Target (Sm domain-containing protein): MGMEMSEEEKSASKPTSPQFIPKFKGKKVVIRLISGGQPVIGTIESFNPYEILLQTAKGQLLVFKHAIATMEVSDEPRGYKPGT

Starting minibinder: SILRDLFAAAREAHDVALAKGAPEGGVMPLTPKGVERHYRRFRPYLRDEPELARRFERARRRFIASQ

This is the structural model for those sequences.
Amino acid sequence: MGMEMSEEEKSASKPTSPQFIPKFKGKKVVIRLISGGQPVIGTIESFNPYEILLQTAKGQLLVFKHAIATMEVSDEPRGYKPGT
Amino acid sequence: SILRDLFAAAREAHDVALAKGAPEGGVMPLTPKGVERHYRRFRPYLRDEPELARRFERARRRFIASQ
């Protein structure tokens, strides 16, 4: 946990770049939570600086950034099938 | 929108609860059960945040009704 100025500065410095969100939509990810347990696997539906909406086999899941220990983007080995 | 209001209220409730020592919950499934569990888990931490508690309750009800 680094010592930082504030959430207001993070919000103020949050890029207002309008177009990063489409780059991650549709990407498959493996999310490991700080709480442990099984990884969360799914496809990114949308996100913002605070949370990710994930499509999983069990349905949609809202994942909070504070809960994420790691996130791996895996867009080819799982669920990828040429020929569709 | 129903989902935008739900996401904001759920996130704020989660943040308040964590600041008060709640264990990290991590995720909220977007089902009636998942939203209800998240609400029940964190509402005890919202006693001094009555506006947020009402926003979360309203967002929960709207979401469940939309399912």

All structures and binding outcomes here are computed predictions, not measurements.

## Mutant 1: V27G

Q: How does V27G, in the binder's strand, rate as a change to binding?

A: Harmful, the prediction suggests. Binder Val27 rests against target Leu33, Leu61 and Val63, whereas the glycine mutant has no reliable bound pose. Losing the side chain probably uncovers this hydrophobic patch and loosens the strand. The starting sequence remains the best design so far.

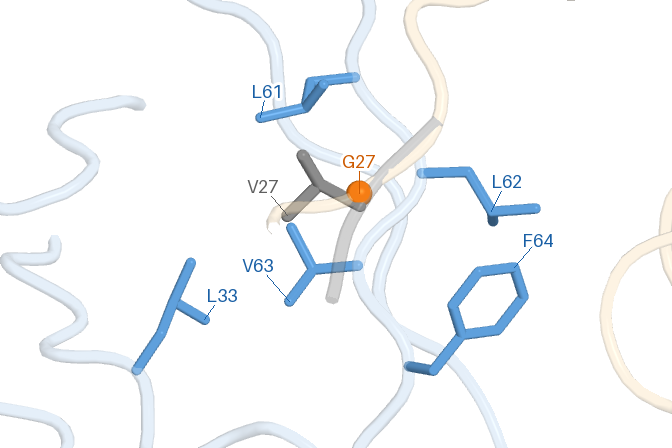
V27G near target Leu33, Leu61 and Val63, with the old side chain gray, the new residue orange and target residues blue. These views use one predicted model apiece and draw its polar contacts as dashes; the text follows the consensus of the predictions, so the two can differ.

## Mutant 2: F7V, A10L, G26V

Q: Is binding preserved, improved or reduced following F7V and A10L in the first helix and G26V in a loop?

A: Reduced, by prediction. Originally, binder Phe7 contacts target Leu53 and Leu62, while binder Ala10 grazes target Phe64 and Gly26 forms a backbone hydrogen bond with it. The mutant cannot be placed with confidence, and no single mutation can be blamed.

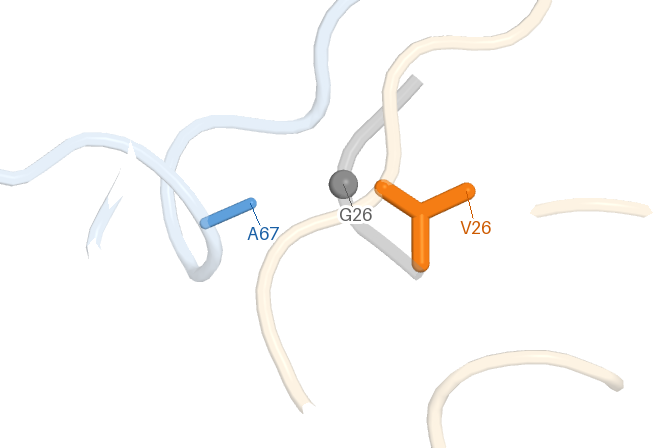
G26V beside target Ala67.

## Mutant 3: L30Y

Q: Does L30Y, just past the strand, make this a weaker binder?

A: Yes, it is predicted to be much weaker. Binder Leu30 lies against target Leu53 and Gln60 and shares a backbone hydrogen bond with the latter. Tyrosine gives no convincing complex, perhaps because its rigid ring cannot fit where leucine does.

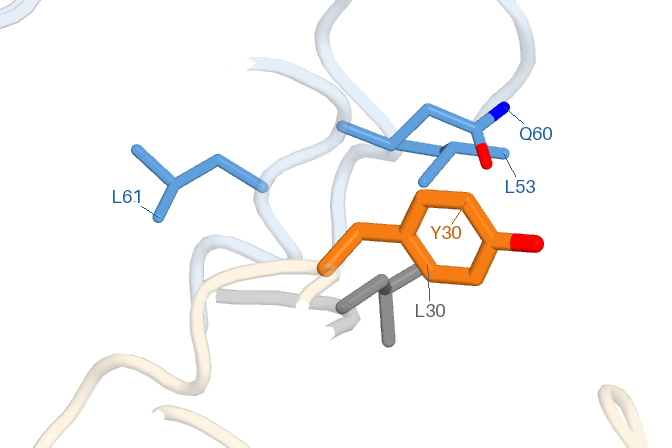
L30Y laid onto the earlier design's pose, with target Leu53, Gln60 and Leu61.

## Mutant 4: F7Y, G26S, P29T

Q: How do F7Y, G26S and P29T rate together?

A: Very harmful, in the prediction. Before the change, binder Phe7 meets target Leu53 and Leu62, binder Gly26 bonds to the backbone of target Phe64, and the binder's strand residue Pro29 touches target Leu61. With a hydroxyl at each position, no dependable pose emerges. The three effects cannot be separated.

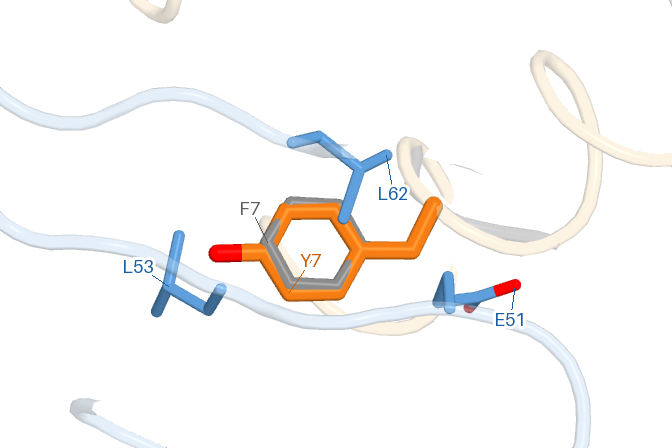
F7Y laid onto the earlier design's pose, with target Glu51, Leu53 and Leu62.

## Mutant 5: R11E

Q: Is binding preserved, improved or reduced following R11E in the first helix?

A: Predicted binding is reduced. Binder Arg11 leans on target Tyr50 and forms a salt bridge with Glu51. Glutamate keeps the tyrosine contact but puts two negative charges close together, a likely cause of the decline. Binder Phe7 also trades target Leu53 for Glu51. New contacts with target Phe64 and His66, including a hydrogen bond to the histidine, do not compensate.

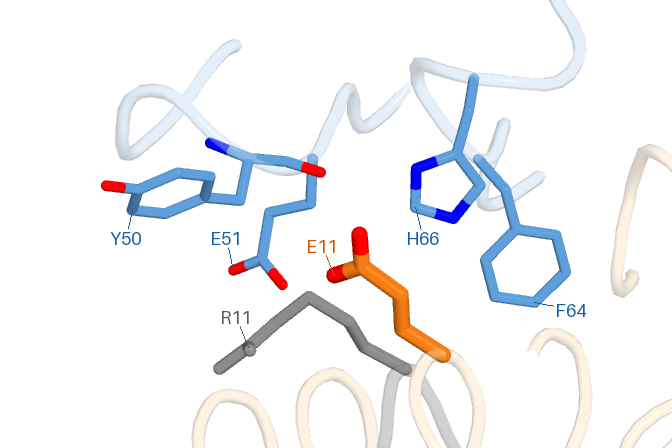
R11E among target Tyr50, Glu51, Phe64 and His66.

## Mutant 6: L30S

Q: Does L30S weaken the binder?

A: Yes, a large loss is expected. Serine is small and polar, so it probably cannot reproduce leucine's packing against target Leu53 and Gln60. Its backbone could in principle still form the hydrogen bond, yet the mutant finds no well-defined position on the target.

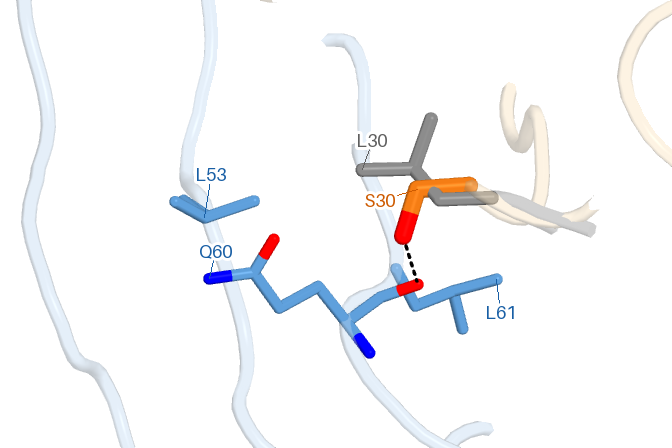
L30S with target Leu53, Gln60 and Leu61.

## Mutant 7: L18V, P29S, L30S

Q: How does the combination of L18V, P29S and L30S rate?

A: Very harmful, as modelled. Leu18, in the binder's first helix, only brushes target His66, while binder Pro29 and Leu30 cover target Leu61, Leu53 and Gln60. The mutant's placement is uncertain. L30S alone causes a large drop, so this says little about the other two mutations.

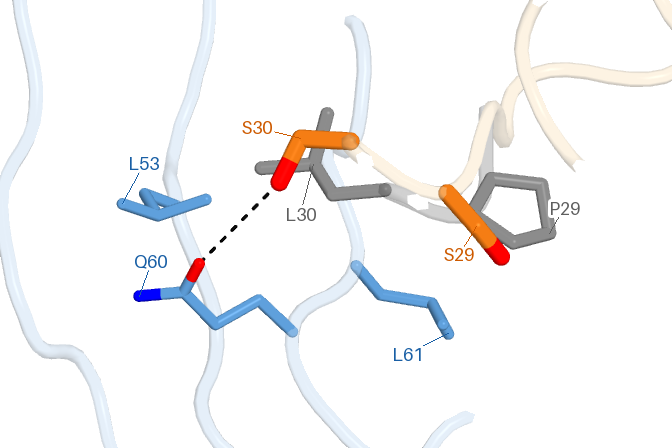
L30S and P29S near target Leu53, Gln60 and Leu61.

## Mutant 8: G26K

Q: Is binding preserved, improved or reduced following G26K, just before the strand?

A: Sharply reduced, the prediction says. Binder Gly26 pairs its backbone with that of target Phe64, and lysine leaves no trustworthy pose. This close approach may depend on glycine's lack of a side chain or on its unusual backbone freedom.

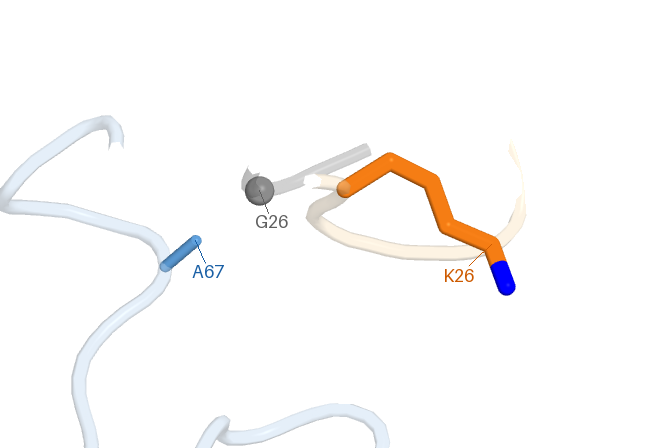
G26K beside target Ala67.

## Mutant 9: R11H, H14A, E24Y

Q: Do R11H and H14A in the first helix, with E24Y in a loop, make a weaker binder?

A: Yes, weaker by prediction. Beforehand, binder Arg11 engages target Tyr50 and Glu51, binder His14 meets target Phe64 and His66, and binder Glu24 touches target Ile34. No clear binding mode remains. Losing arginine's charge or His14's ring could matter, but neither is isolated here.

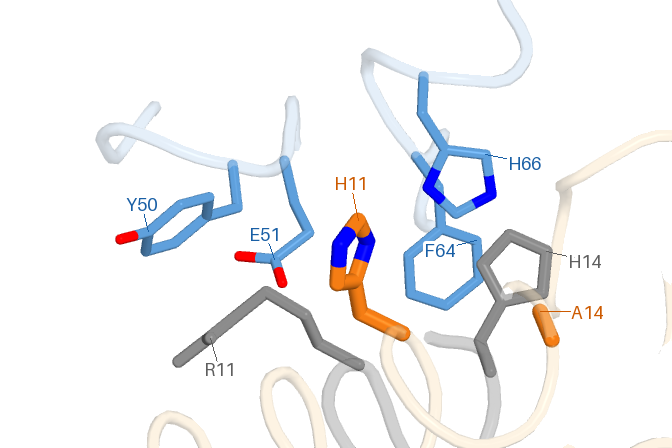
R11H and H14A with target Tyr50, Glu51, Phe64 and His66.

## Mutant 10: L30F

Q: How does L30F rate as a modification?

A: Very harmful to computed binding. Leucine's fit against target Leu53 and Gln60 gives way to an unresolved pose. Since phenylalanine, tyrosine and serine all fare badly, the site seems to need leucine's size and shape, beyond mere hydrophobicity. The starting sequence is still the best design so far.

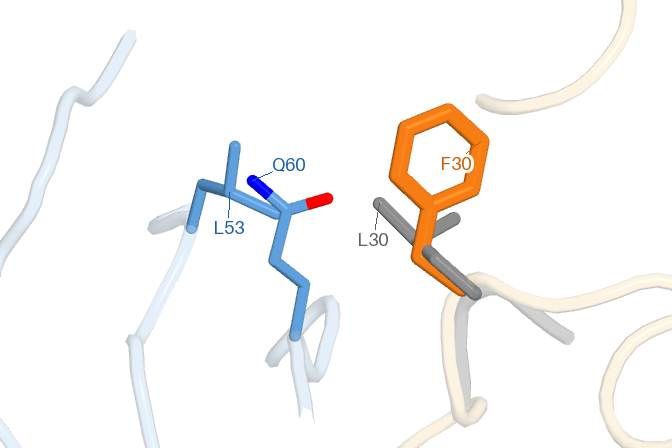
L30F next to target Leu53 and Gln60.

## Mutant 11: F7R

Q: Is binding preserved, improved or reduced following F7R in the first helix?

A: Improved, as predicted by the model. Binder Phe7 contacts target Leu53 and Leu62. Arginine gives up the first and keeps the second, adding a hydrogen bond to target Ser46 and a salt bridge to Glu51, while binder Arg11 loses its own bridge. Arginine plausibly suits this mixed surface, with a hydrocarbon stem for the leucine and a charged tip for the polar residues. F7R is carried forward in the best design so far.

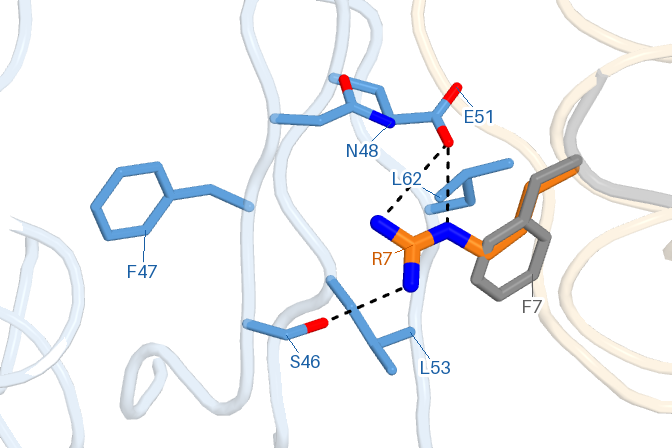
F7R among target Ser46, Glu51, Leu53 and Leu62.

## Mutant 12: F42Y

Q: Does adding F42Y, in the second helix, weaken the best design so far?

A: No, predicted binding is about the same. Neither ring makes lasting contact with the target, so the extra hydroxyl presumably has little to act on. The mutation is not kept.

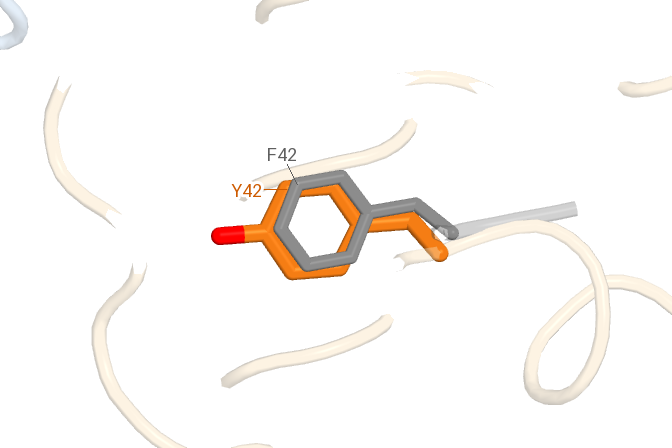
F42Y, with no target residue close enough to be drawn.

## Mutant 13: H14L

Q: How does H14L, in the first helix, rate?

A: Harmful, according to the model. Both histidine and leucine contact target Phe64, but with leucine, binder Glu24 loses touch with target Ala67 and binder Met28 with target Leu62. Replacing the flat, polar ring may shift how the neighbouring loop and strand sit. His14 stays.

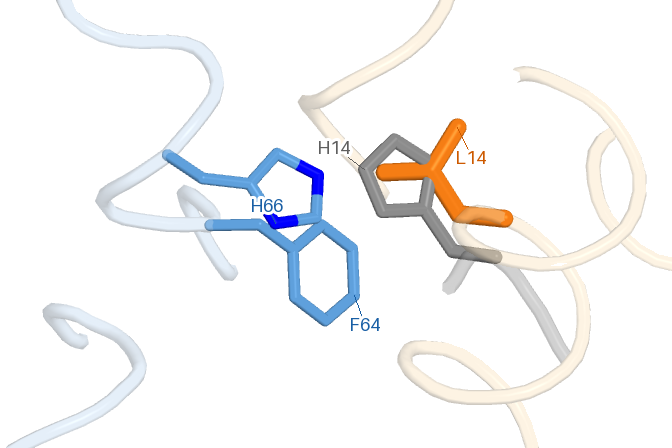
H14L near target Phe64 and His66.

## Mutant 14: G26W

Q: Is binding preserved, improved or reduced following G26W?

A: Greatly reduced, in the prediction. Glycine's backbone hydrogen bond to target Phe64 disappears, and tryptophan only skims that residue and target Ala67. Binder Glu24 moves from target Ala67 to Ile34, and binder Gly25 gains a backbone hydrogen bond to target Ser35. The bulky ring appears to push the loop into a poorer arrangement.

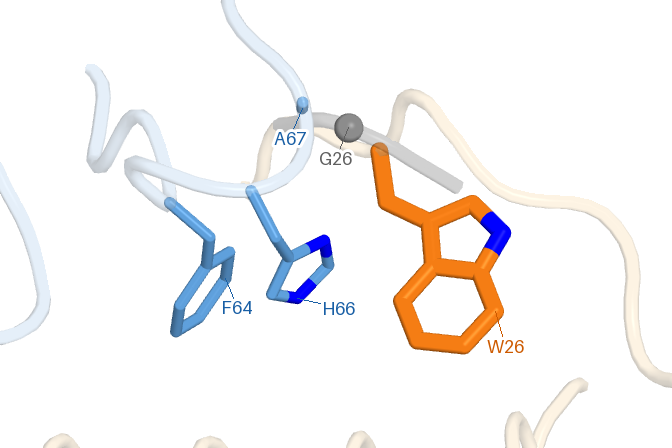
G26W with target Phe64, His66 and Ala67.

## Mutant 15: G26Y

Q: Does G26Y make this a weaker binder?

A: Yes, far weaker as computed. Where glycine bonds to the backbone of target Phe64, tyrosine yields no credible complex. Together with lysine and tryptophan, it suggests that a large side chain has no room here, whatever its chemistry.

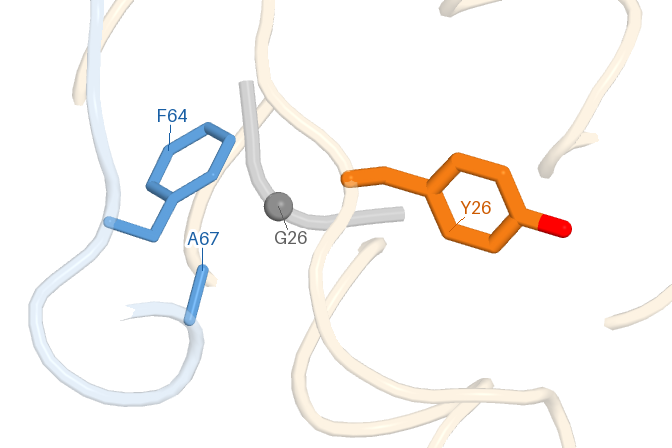
G26Y beside target Phe64 and Ala67.

## Mutant 16: V27L

Q: How does V27L rate as a change to the strand?

A: It is expected to be harmful. Leucine keeps valine's contacts with target Leu33, Leu61 and Val63 and also reaches Val40, so the contacts alone do not explain the loss. One possibility is that valine, which branches at its beta carbon, supports a strand better than leucine or glycine does.

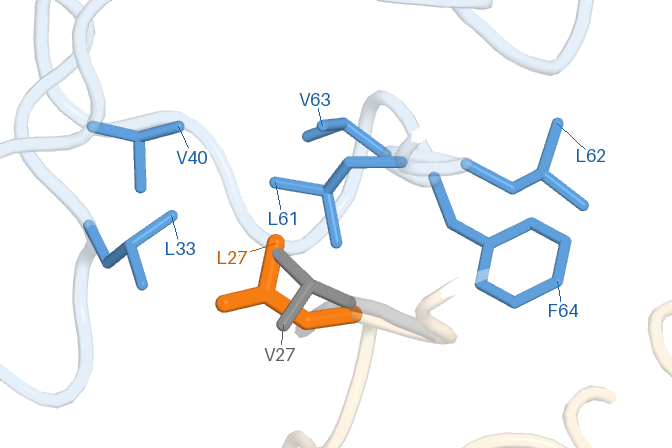
V27L among target Leu33, Val40, Leu61 and Val63.

## Mutant 17: R7F, G26P, H38Y

Q: Is binding preserved, improved or reduced following R7F, G26P and, in the second helix, H38Y?

A: Predicted binding falls steeply. In the best design so far, binder Arg7 engages target Ser46, Glu51 and Leu62, while binder Gly26 and His38 meet target Phe64. The mutant has no settled pose. R7F undoes an earlier gain, and proline lacks a backbone hydrogen to donate, but each mutation's share is unknown. None is kept.

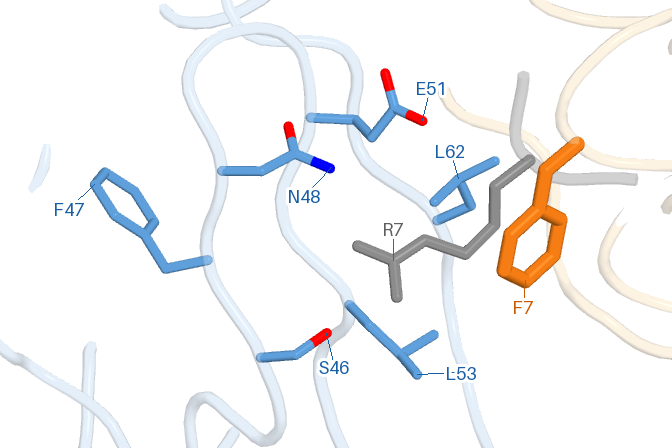
R7F with target Ser46, Glu51, Leu53 and Leu62.

## Mutant 18: V27T

Q: Does V27T weaken the binder?

A: No, it is predicted to strengthen it. Threonine touches target Leu33, Leu61 and Val63 just as valine does. Unlike glycine and leucine, it retains valine's compact, beta-branched shape, which may be why it fits, though the unchanged contacts do not explain the gain. V27T joins F7R in the best design so far.

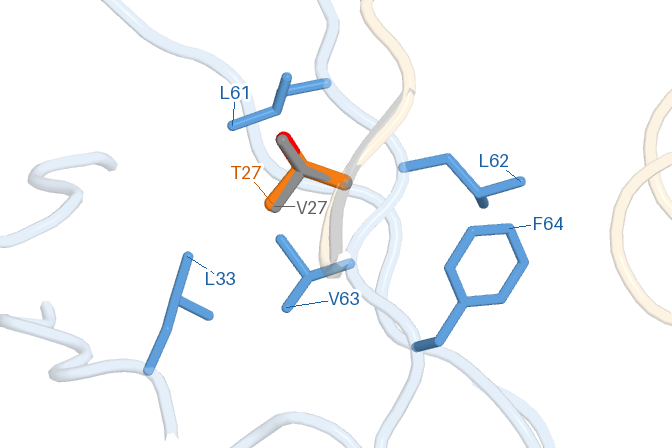
V27T near target Leu33, Leu61 and Val63.

## Mutant 19: G25A, H38F, E49H

Q: How do H38F in the second helix and the loop mutations G25A and E49H rate together?

A: Beneficial, the prediction suggests. Binder Phe38 sits against target Phe64 as histidine did, positions 25 and 49 make no persistent contact before or after, and binder Thr27 loses contact with target Leu33. A more hydrophobic ring may suit Phe64, but no mutation can be credited alone. All three are kept.

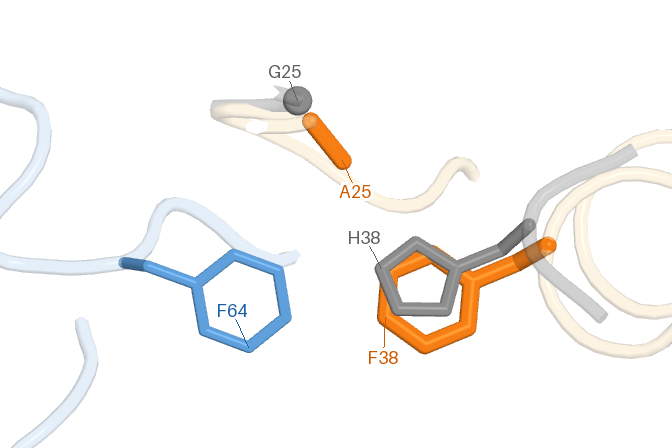
H38F and G25A with target Phe64.

## What this target wants

The best design overall carries F7R, G25A, V27T, H38F and E49H. It has a confidently modelled interface and is predicted to bind far better than the start.

Final sequence: SILRDLRAAAREAHDVALAKGAPEAGTMPLTPKGVERFYRRFRPYLRDHPELARRFERARRRFIASQ

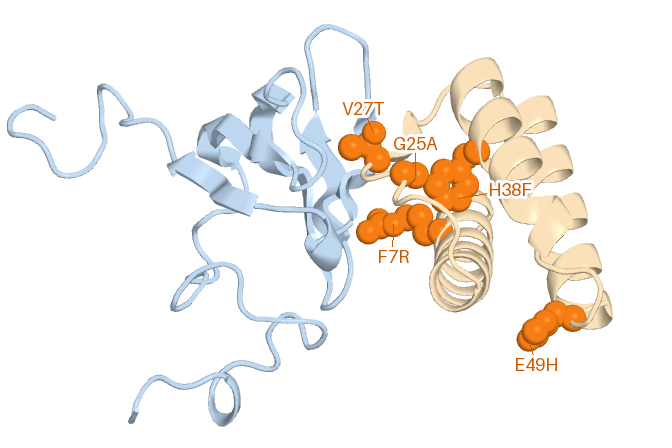
The whole final complex, with the target pale blue, the binder pale orange and side chains that differ from the start as orange spheres.

The predictions favor a binder that pairs with the target's strand, through backbone hydrogen bonds from binder Gly26, Met28 and Leu30 to target Phe64, Leu62 and Gln60, respectively. Along this stretch they prefer glycine at 26, leucine at 30 and a compact, beta-branched residue at 27, with threonine ahead of valine, against target Leu61 and Val63.

From the helices, they favor arginine at 7 to span target Leu62 and Glu51, arginine at 11 against target Tyr50, and rings around target Phe64: histidine at 14 and, less certainly, phenylalanine at 38.

They disfavor large side chains at binder position 26, glycine or leucine at 27, aromatic rings or serine at 30, leucine at 14, and a negative charge at 11 beside target Glu51.